An antibody against the helical face of YlbF

Let's begin with a tyrosine. It stands on a helix of our target, next to a phenylalanine, and offers a binder both a flat ring to lean against and a hydroxyl for hydrogen bonding. The target is a YlbF family cell fate regulator from Halanaerobium, and our binder is an antibody Fv. Every structure and binding effect you will hear about is computed, and none is measured.

Here is the target: MATVMEYAEDLAEAIVDSQEFQDLREKEEKMVEDEDAKTMLDELNAKYQQAQMMQQNGQQMSDEQKQELQVMEQKMKQNDKIAEFYEAQNHFNQLMNSVNQVITQKLQGQEEDAE

Here is the starting design: VH: QVQLVQSGAEVKKPGSSVKVSCKASGGFEFPLEVGWVRQAPGQGLEWVGSVELFFDTPNYARKFQGRVTITADKSSNIAYMELTSLRFEDTAVYYCARYRDPFFRSLLPGPPERLEVWGQGTTVTVSS VL: QSALTQPPSASGSPGQSVTISCTGTYNDIGLAYSISWYQQHAGKVPKLMIFENSKRPSGVPDRFSGSKSGNTASLTVSGLQAEDEADYYCSSEDNGSGTRVFGGGTKLTVL

In silico complex, binder last:
Amino acid sequence: MATVMEYAEDLAEAIVDSQEFQDLREKEEKMVEDEDAKTMLDELNAKYQQAQMMQQNGQQMSDEQKQELQVMEQKMKQNDKIAEFYEAQNHFNQLMNSVNQVITQKLQGQEEDAE
Amino acid sequence: QVQLVQSGAEVKKPGSSVKVSCKASGGFEFPLEVGWVRQAPGQGLEWVGSVELFFDTPNYARKFQGRVTITADKSSNIAYMELTSLRFEDTAVYYCARYRDPFFRSLLPGPPERLEVWGQGTTVTVSS
Amino acid sequence: QSALTQPPSASGSPGQSVTISCTGTYNDIGLAYSISWYQQHAGKVPKLMIFENSKRPSGVPDRFSGSKSGNTASLTVSGLQAEDEADYYCSSEDNGSGTRVFGGGTKLTVL
């Protein structure tokens, strides 16, 4: 009969072996290795950091700067590897939420029975 | 400084709909999420739902699923929450809030920064 | 149906410390979830005091501190002042989906 920690190790192994986790790792790896995606993320991050510094200094982005950012974001949305990573992340989060709900529902059932 | 300005108070009859707007003075330039939280008189805060602005993916609290639609228009910098089939218990102050999109925190590394801003609230009264 | 449990009230005298707890009904308020704390004075908009479990936004005094351990988050207000009298809400956010829940709130009274 397995202990709680032995079942937890089995659950962790099942999560790591899941299609959702494997897909997430695969899509993240493909995204990070894609030079276009990497370049767009680096450039967008630099623009966000610049905008944050401007906001802290009471400055606002110009219409030209806002338009440039929108163009960069549209290009990023069109990158298949970024979109596939986002979808994989959502699927993995749904799996993890489902796991948490199973545990929570079991604990709530014990509270009602303890009367 | 960024501000969220919401539309004015509404008085509605049961069974009707309300659409509250939320305009961001600094715009929606970051990978952001716009959420809606309500507070009935004398009660606590209750999350209604949100929309993340990169892929325009909505997320609704189960209680409101089927009655709420949350959208945002980045070109006008206005977000909307529409609640249909209004009931007396929907009487509340409805707040919009802008958050940093937690999904993209790892994709856009850098110092954590706080982008959360709340609107002033919109009172919706459901009365016959 | 709050998933987060807070005491309905708390109190302290000026200069003392008060800790407000926030306990999740889920098995793990851990790695997948981020805790925020909000202050709301009567008739006012909620104000973010703590985000990402323990971080303070610019402009929030360092006498406000947050922590998370196991299934419980805590907000500690040290050097209590009269203006700290307000309602305090914890909030849990799923870091992936952005789904949020709020605690029922704690009315802090400054004696």

Numbering runs sequentially along each chain. I call antibody residues heavy or light, and all others belong to the target. Our tyrosine is Tyr86, initially touched by heavy Phe55 and Phe103 and hydrogen bonded to heavy Glu52 and Thr57. Each round makes replacements in the running best.

Round one makes heavy Phe30Met, heavy Pro111Leu and light Gly96Phe. The predicted effect on target engagement is an improvement. In CDR-H1, heavy Met30 keeps Tyr48 but gives up Ala51. In CDR-H3, heavy Leu111 reaches Tyr48, where proline had no steady contact. In CDR-L3, glycine only grazed Asn93, whereas light Phe96 lies against Asn93 and Met96 and hydrogen bonds to Asn93 through the backbone. More buried surface plausibly helps, though we cannot divide the credit. All three go forward.

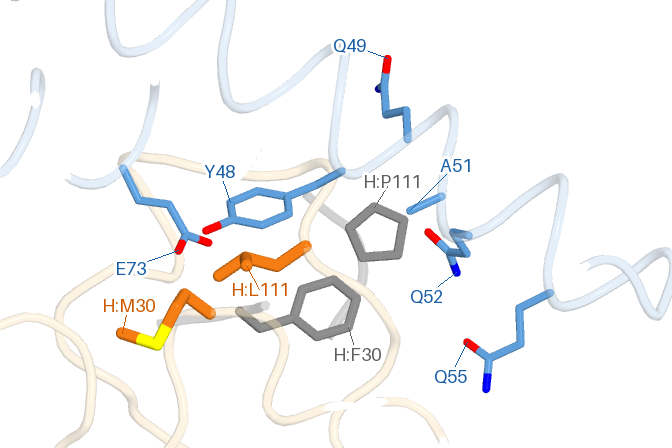
Heavy Phe30Met and Pro111Leu near target Tyr48, Ala51 and Gln52, with old side chains gray, new ones orange and target residues blue. Each close-up shows one of several predicted models, with close polar atoms joined by dashes; the text counts only contacts that most of the models share.

Round two tries heavy Phe54Leu, heavy Phe55Lys and light Asn27Arg. This variant is predicted to be a far worse binder than the running best. The two CDR-H2 rings had covered Met76, Lys77, Ala83 and Tyr86, while light Asn27 brushed Asn100. The variant cannot be placed reliably, so I can only suggest that losing both rings and bringing a positive charge near Lys77 is costly.

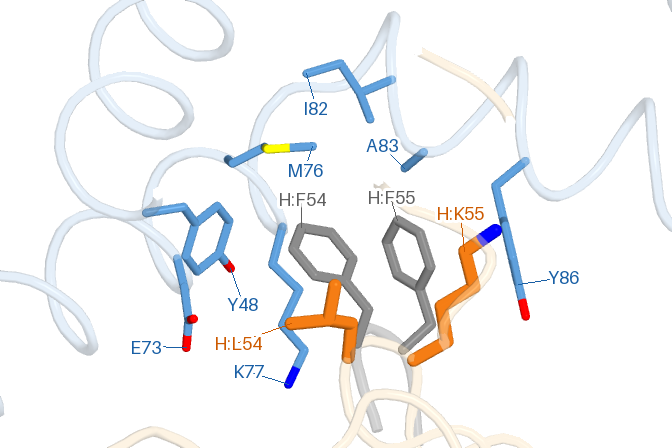
Heavy Phe54Leu and Phe55Lys laid onto the earlier pose, near target Met76, Lys77, Ala83 and Tyr86.

Round three pairs heavy Phe55Leu with light Phe96Ile. The predicted binding outlook is strongly negative. One ring had touched Lys77, Ala83 and Tyr86, the other Asn93 and Met96. Both become smaller aliphatic groups, and with no trustworthy arrangement to inspect, we cannot say which matters.

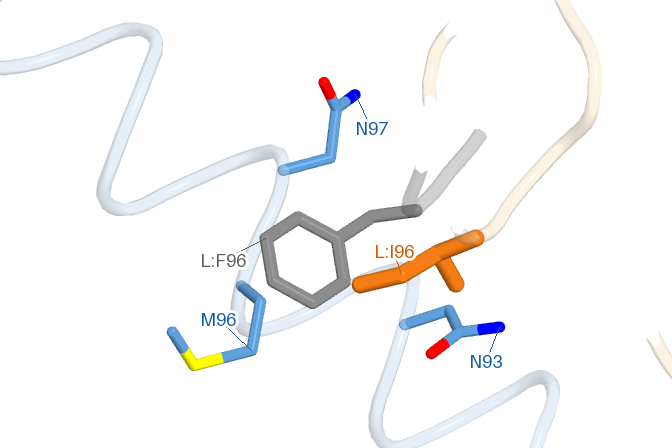
Light Phe96Ile laid onto the earlier pose, near target Asn93, Met96 and Asn97.

Round four makes light Gly98Lys, in CDR-L3. Predicted engagement improves, and we keep it. Neither residue touches the target steadily here, and heavy Leu107 even loses Met31, so the contacts do not explain the gain.

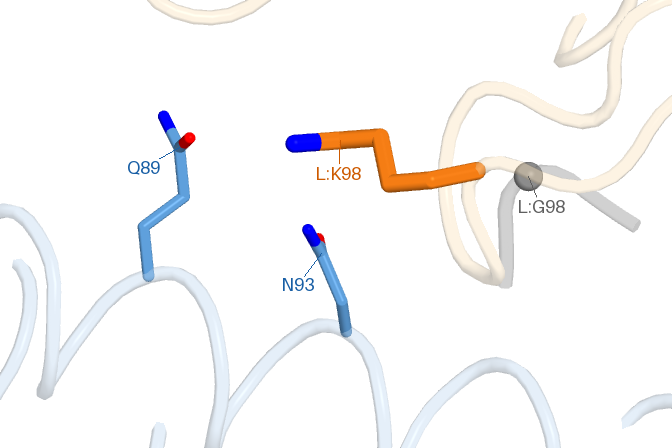
Light Gly98Lys with target Gln89 and Asn93.

Round five combines heavy Leu32Tyr and Leu115Asn. The variant is expected to bind better than the running best, so both stay. Neither leucine had a steady contact; both newcomers just reach Gln52, and heavy Leu107 recovers Met31. Polar groups may suit the neighborhood of a glutamine, but such faint contacts are thin evidence.

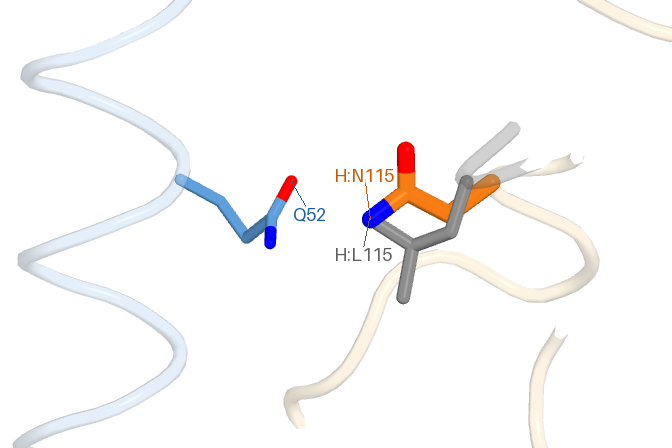
Heavy Leu115Asn with target Gln52.

Round six tries heavy Leu108Phe and light Phe96Asn. The computed outlook is negative. At the CDR-H3 position, phenylalanine meets the same Leu41, Leu44, Asn45 and Tyr48 as leucine did, while heavy Gly110 loses its backbone hydrogen bond to Asn45. Light Asn96 retains Asn93, adding a backbone bond, and Met96, but drops Asn97. Perhaps the bulkier heavy residue disturbs its loop, or the smaller light one buries too little.

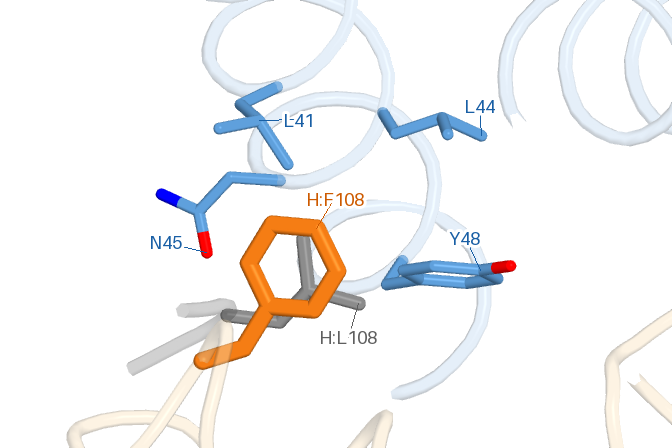
Heavy Leu108Phe among target Leu41, Leu44, Asn45 and Tyr48.

Round seven makes heavy Leu108His and light Ile29Ser. Modelled engagement falls sharply. Of leucine's four partners, histidine keeps only Asn45, and the heavy Gly110 bond again disappears. Light Ser29 loses isoleucine's slight touch on Asn100. A polar ring probably suits this leucine-lined patch poorly, although the light replacement may contribute.

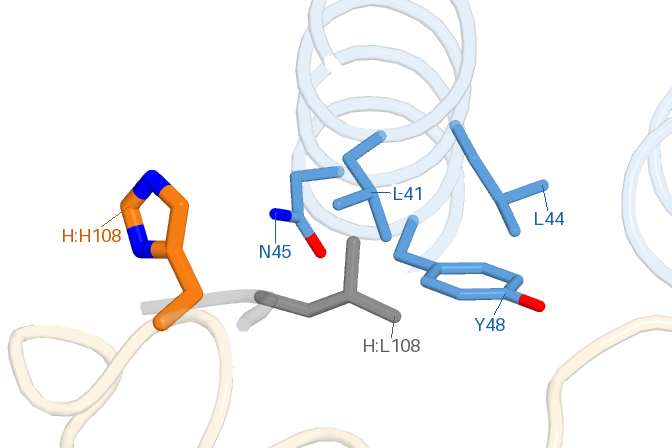
Heavy Leu108His among target Leu41, Leu44, Asn45 and Tyr48.

Round eight pairs light Tyr26Arg with light Phe96Leu. We get a worse predicted binder than the running best. In CDR-L1, arginine trades a glancing contact with Gln108 for packing against target Leu107 and a salt bridge to Glu111. Light Leu96, however, holds only Met96, losing Asn93 and Asn97. The new charge pair apparently does not make up for the ring.

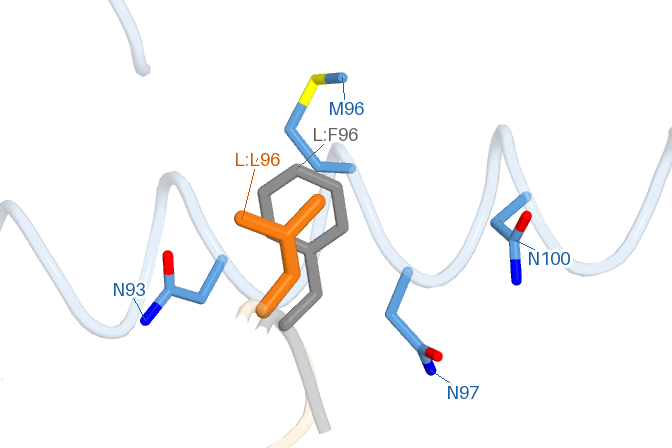
Light Phe96Leu near target Asn93, Met96, Asn97 and Asn100.

Round nine brings heavy Phe54Trp, heavy Leu107Phe and light Asp28Tyr. The predicted outlook is negative. Tryptophan keeps Met76 and Lys77, adding a backbone bond to the latter, but loses Ile82. Heavy Phe107 leaves Met31 and Leu41 for Phe85, and light position 28 has no steady contact either way. The larger rings seem to shift contacts more than extend them.

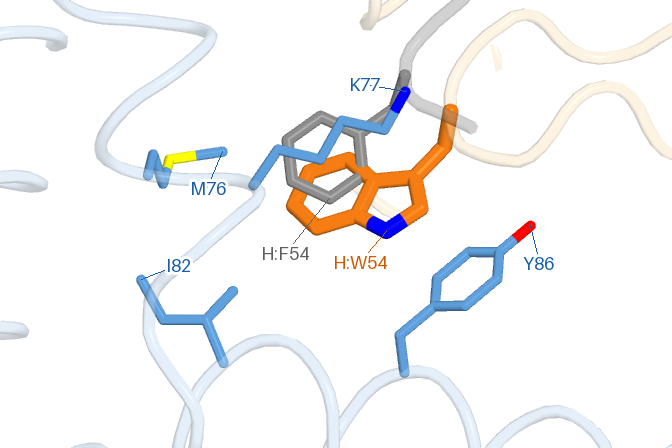
Heavy Phe54Trp near target Met76, Lys77, Ile82 and Tyr86.

Round ten tries heavy Tyr32Trp and light Phe96Ile. Computed engagement is greatly reduced. Tryptophan loses the faint Gln52 contact, and isoleucine keeps Asn93 and Met96 but not Asn97. Elsewhere, heavy Pro31, Thr57 and Leu107 let go of Tyr48, Tyr86 and Leu41, respectively. Every removal of the light Phe96 ring so far accompanies a setback, which suggests its breadth matters, though it never changes alone.

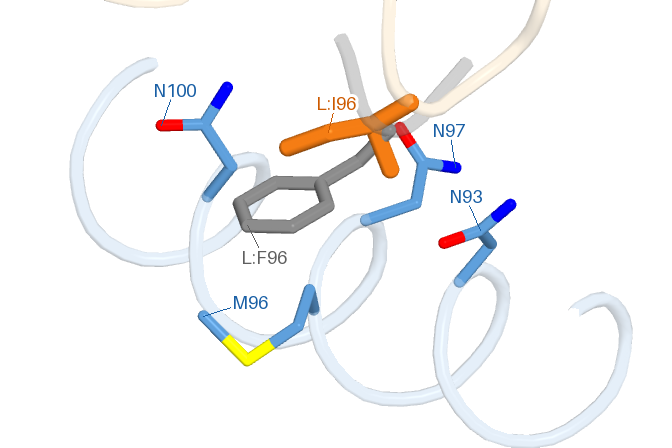
Light Phe96Ile near target Asn93, Met96, Asn97 and Asn100.

Round eleven makes heavy Phe55Leu and Asn115Asp. This variant is predicted to bind better than the running best, and both go forward. Heavy Leu55 stays on Tyr86 and exchanges Ala83 for Glu87, while heavy Asp115 loses touch with Gln52. Around them, heavy Phe54 takes up Ala83, heavy Glu52 settles against Tyr86, and heavy Asp101 replaces heavy Thr57 in hydrogen bonding to it. The smaller leucine may let its neighbors close in. Notice that it also appeared in round three, so that loss may owe more to light Phe96Ile or to the different background.

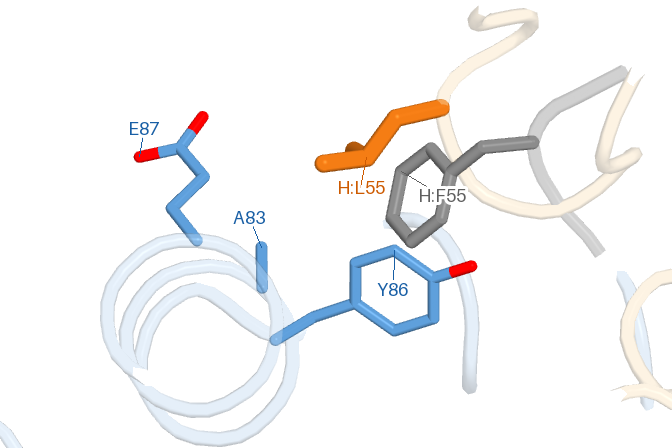
Heavy Phe55Leu near target Ala83, Tyr86 and Glu87.

Round twelve pairs heavy Met30Phe with heavy Phe54Leu. The modelled outlook is strongly negative. The methionine had rested against Glu73 and Met76, and the phenylalanine against Lys77, Ile82, Ala83 and Tyr86. No dependable binding mode emerges, just as with the earlier Phe54Leu variant. Leucine may be too small to span that patch, though both tests include other replacements.

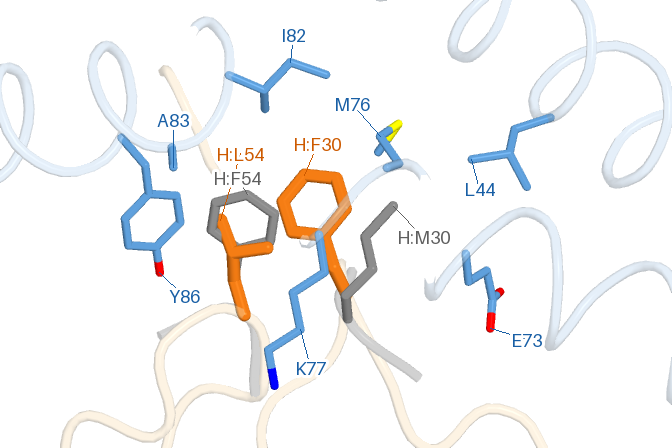
Heavy Phe54Leu and Met30Phe laid onto the earlier pose, near target Glu73, Met76, Lys77, Ile82 and Tyr86.

Round thirteen makes heavy Phe103Val, in CDR-H3. Predicted engagement drops steeply. Valine still touches Tyr86 and Gln89 but no longer reaches Phe85, and heavy Leu107 picking up that contact does not rescue it. This replacement stands alone, so we can attribute the loss: the site probably needs a side chain broad enough to meet both target rings.

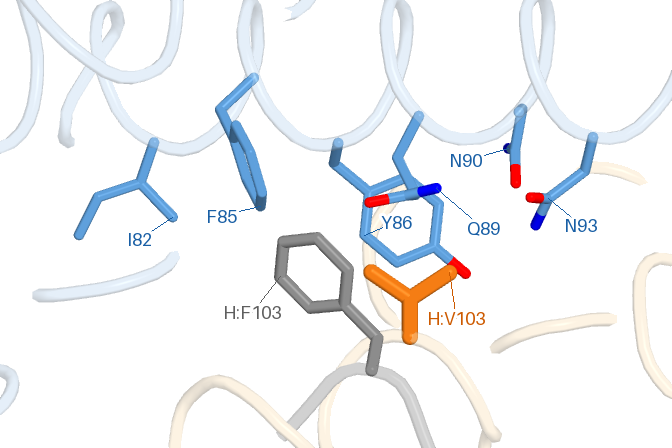
Heavy Phe103Val near target Phe85, Tyr86 and Gln89.

Round fourteen combines heavy Met30Phe and Leu108Val. The expected result is a far worse binder than the running best. Heavy Phe30 keeps methionine's partners, Glu73 and Met76, but heavy Val108 holds only Leu44 and Asn45, losing Leu41 and Tyr48. Valine looks too short, although the new ring could also hurt, since neighboring heavy Glu29 loses its packing with Glu73.

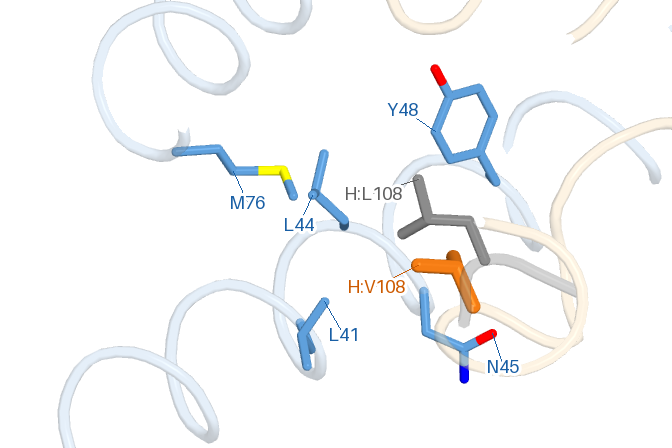
Heavy Leu108Val near target Leu41, Leu44, Asn45 and Tyr48.

Round fifteen makes heavy Phe104Ile. The predicted outlook is strongly negative. This CDR-H3 ring had leaned against Tyr86, and without it the antibody cannot be positioned with confidence. Isoleucine is hydrophobic too, so I infer that size or flatness matters, whether for meeting Tyr86 or for supporting the loop.

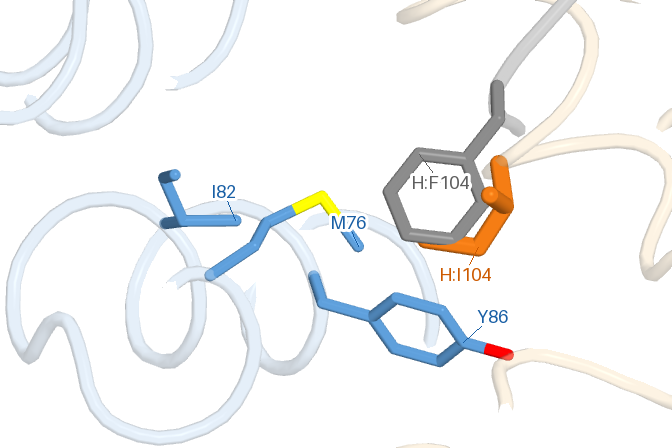
Heavy Phe104Ile near target Met76, Ile82 and Tyr86.

Round sixteen pairs heavy Gly27Ser with light Ala32Ile. Modelled engagement improves, and both are kept. Glycine had no steady contact, whereas heavy Ser27 hydrogen bonds to Glu73, a natural acceptor for a hydroxyl. Light Ile32 loses alanine's marginal contact with Asn100, and heavy Met30 gains Leu44. The new bond is a plausible contributor, but the two replacements are not separated.

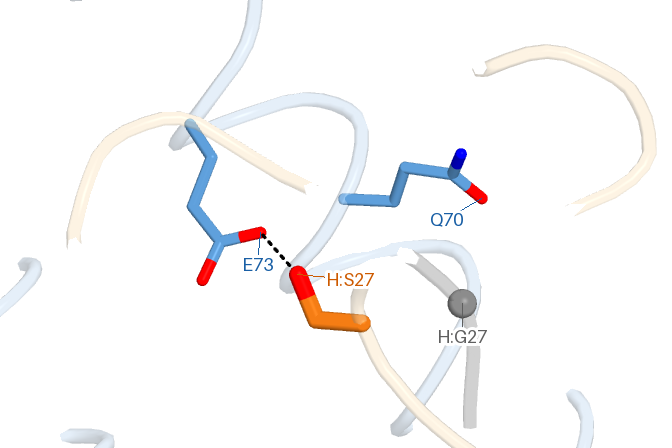
Heavy Gly27Ser with target Gln70 and Glu73.

That gives us the overall best design: VH: QVQLVQSGAEVKKPGSSVKVSCKASGSFEMPYEVGWVRQAPGQGLEWVGSVELFLDTPNYARKFQGRVTITADKSSNIAYMELTSLRFEDTAVYYCARYRDPFFRSLLPGLPERDEVWGQGTTVTVSS VL: QSALTQPPSASGSPGQSVTISCTGTYNDIGLIYSISWYQQHAGKVPKLMIFENSKRPSGVPDRFSGSKSGNTASLTVSGLQAEDEADYYCSSEDNFSKTRVFGGGTKLTVL

It carries heavy Gly27Ser, Phe30Met, Leu32Tyr, Phe55Leu, Pro111Leu and Leu115Asp, with light Ala32Ile, Gly96Phe and Gly98Lys. It is predicted to bind far better than the start, with a confidently modelled interface in which light Lys98 now also hydrogen bonds to Tyr86.

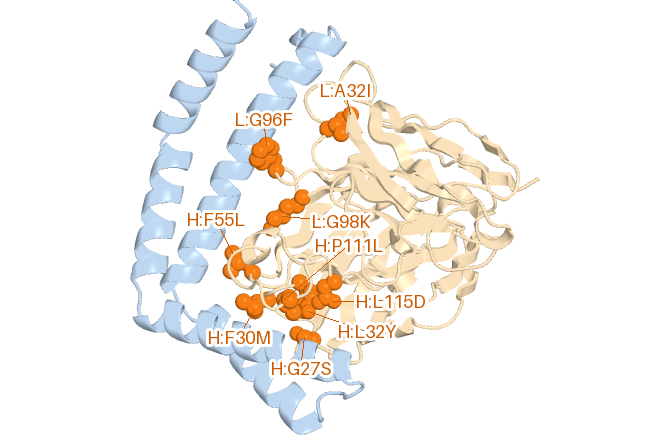
The whole final complex, with the target pale blue, the binder pale orange and side chains that differ from the start as orange spheres.

So what does this target want? The predictions favor surrounding Tyr86 with phenylalanines at heavy 54, 103 and 104, while heavy Glu52, heavy Asp101 and light Lys98 supply hydrogen bonds. Heavy 55 can be a leucine. They favor leucine at heavy 108 for the Leu41, Leu44, Asn45 and Tyr48 patch, and a broad ring at light 96 across Asn93 and Met96. Flexible methionine at heavy 30, leucine at heavy 111 and a small hydrogen bond donor at heavy 27 also belong to favored combinations.

They argue most directly against shrinking heavy Phe103 or Phe104 to branched aliphatics. With less certainty, because those replacements came in groups, they discourage leucine or tryptophan at heavy 54, a shorter, bulkier or polar residue at heavy 108, and giving up the light Phe96 ring for a smaller side chain.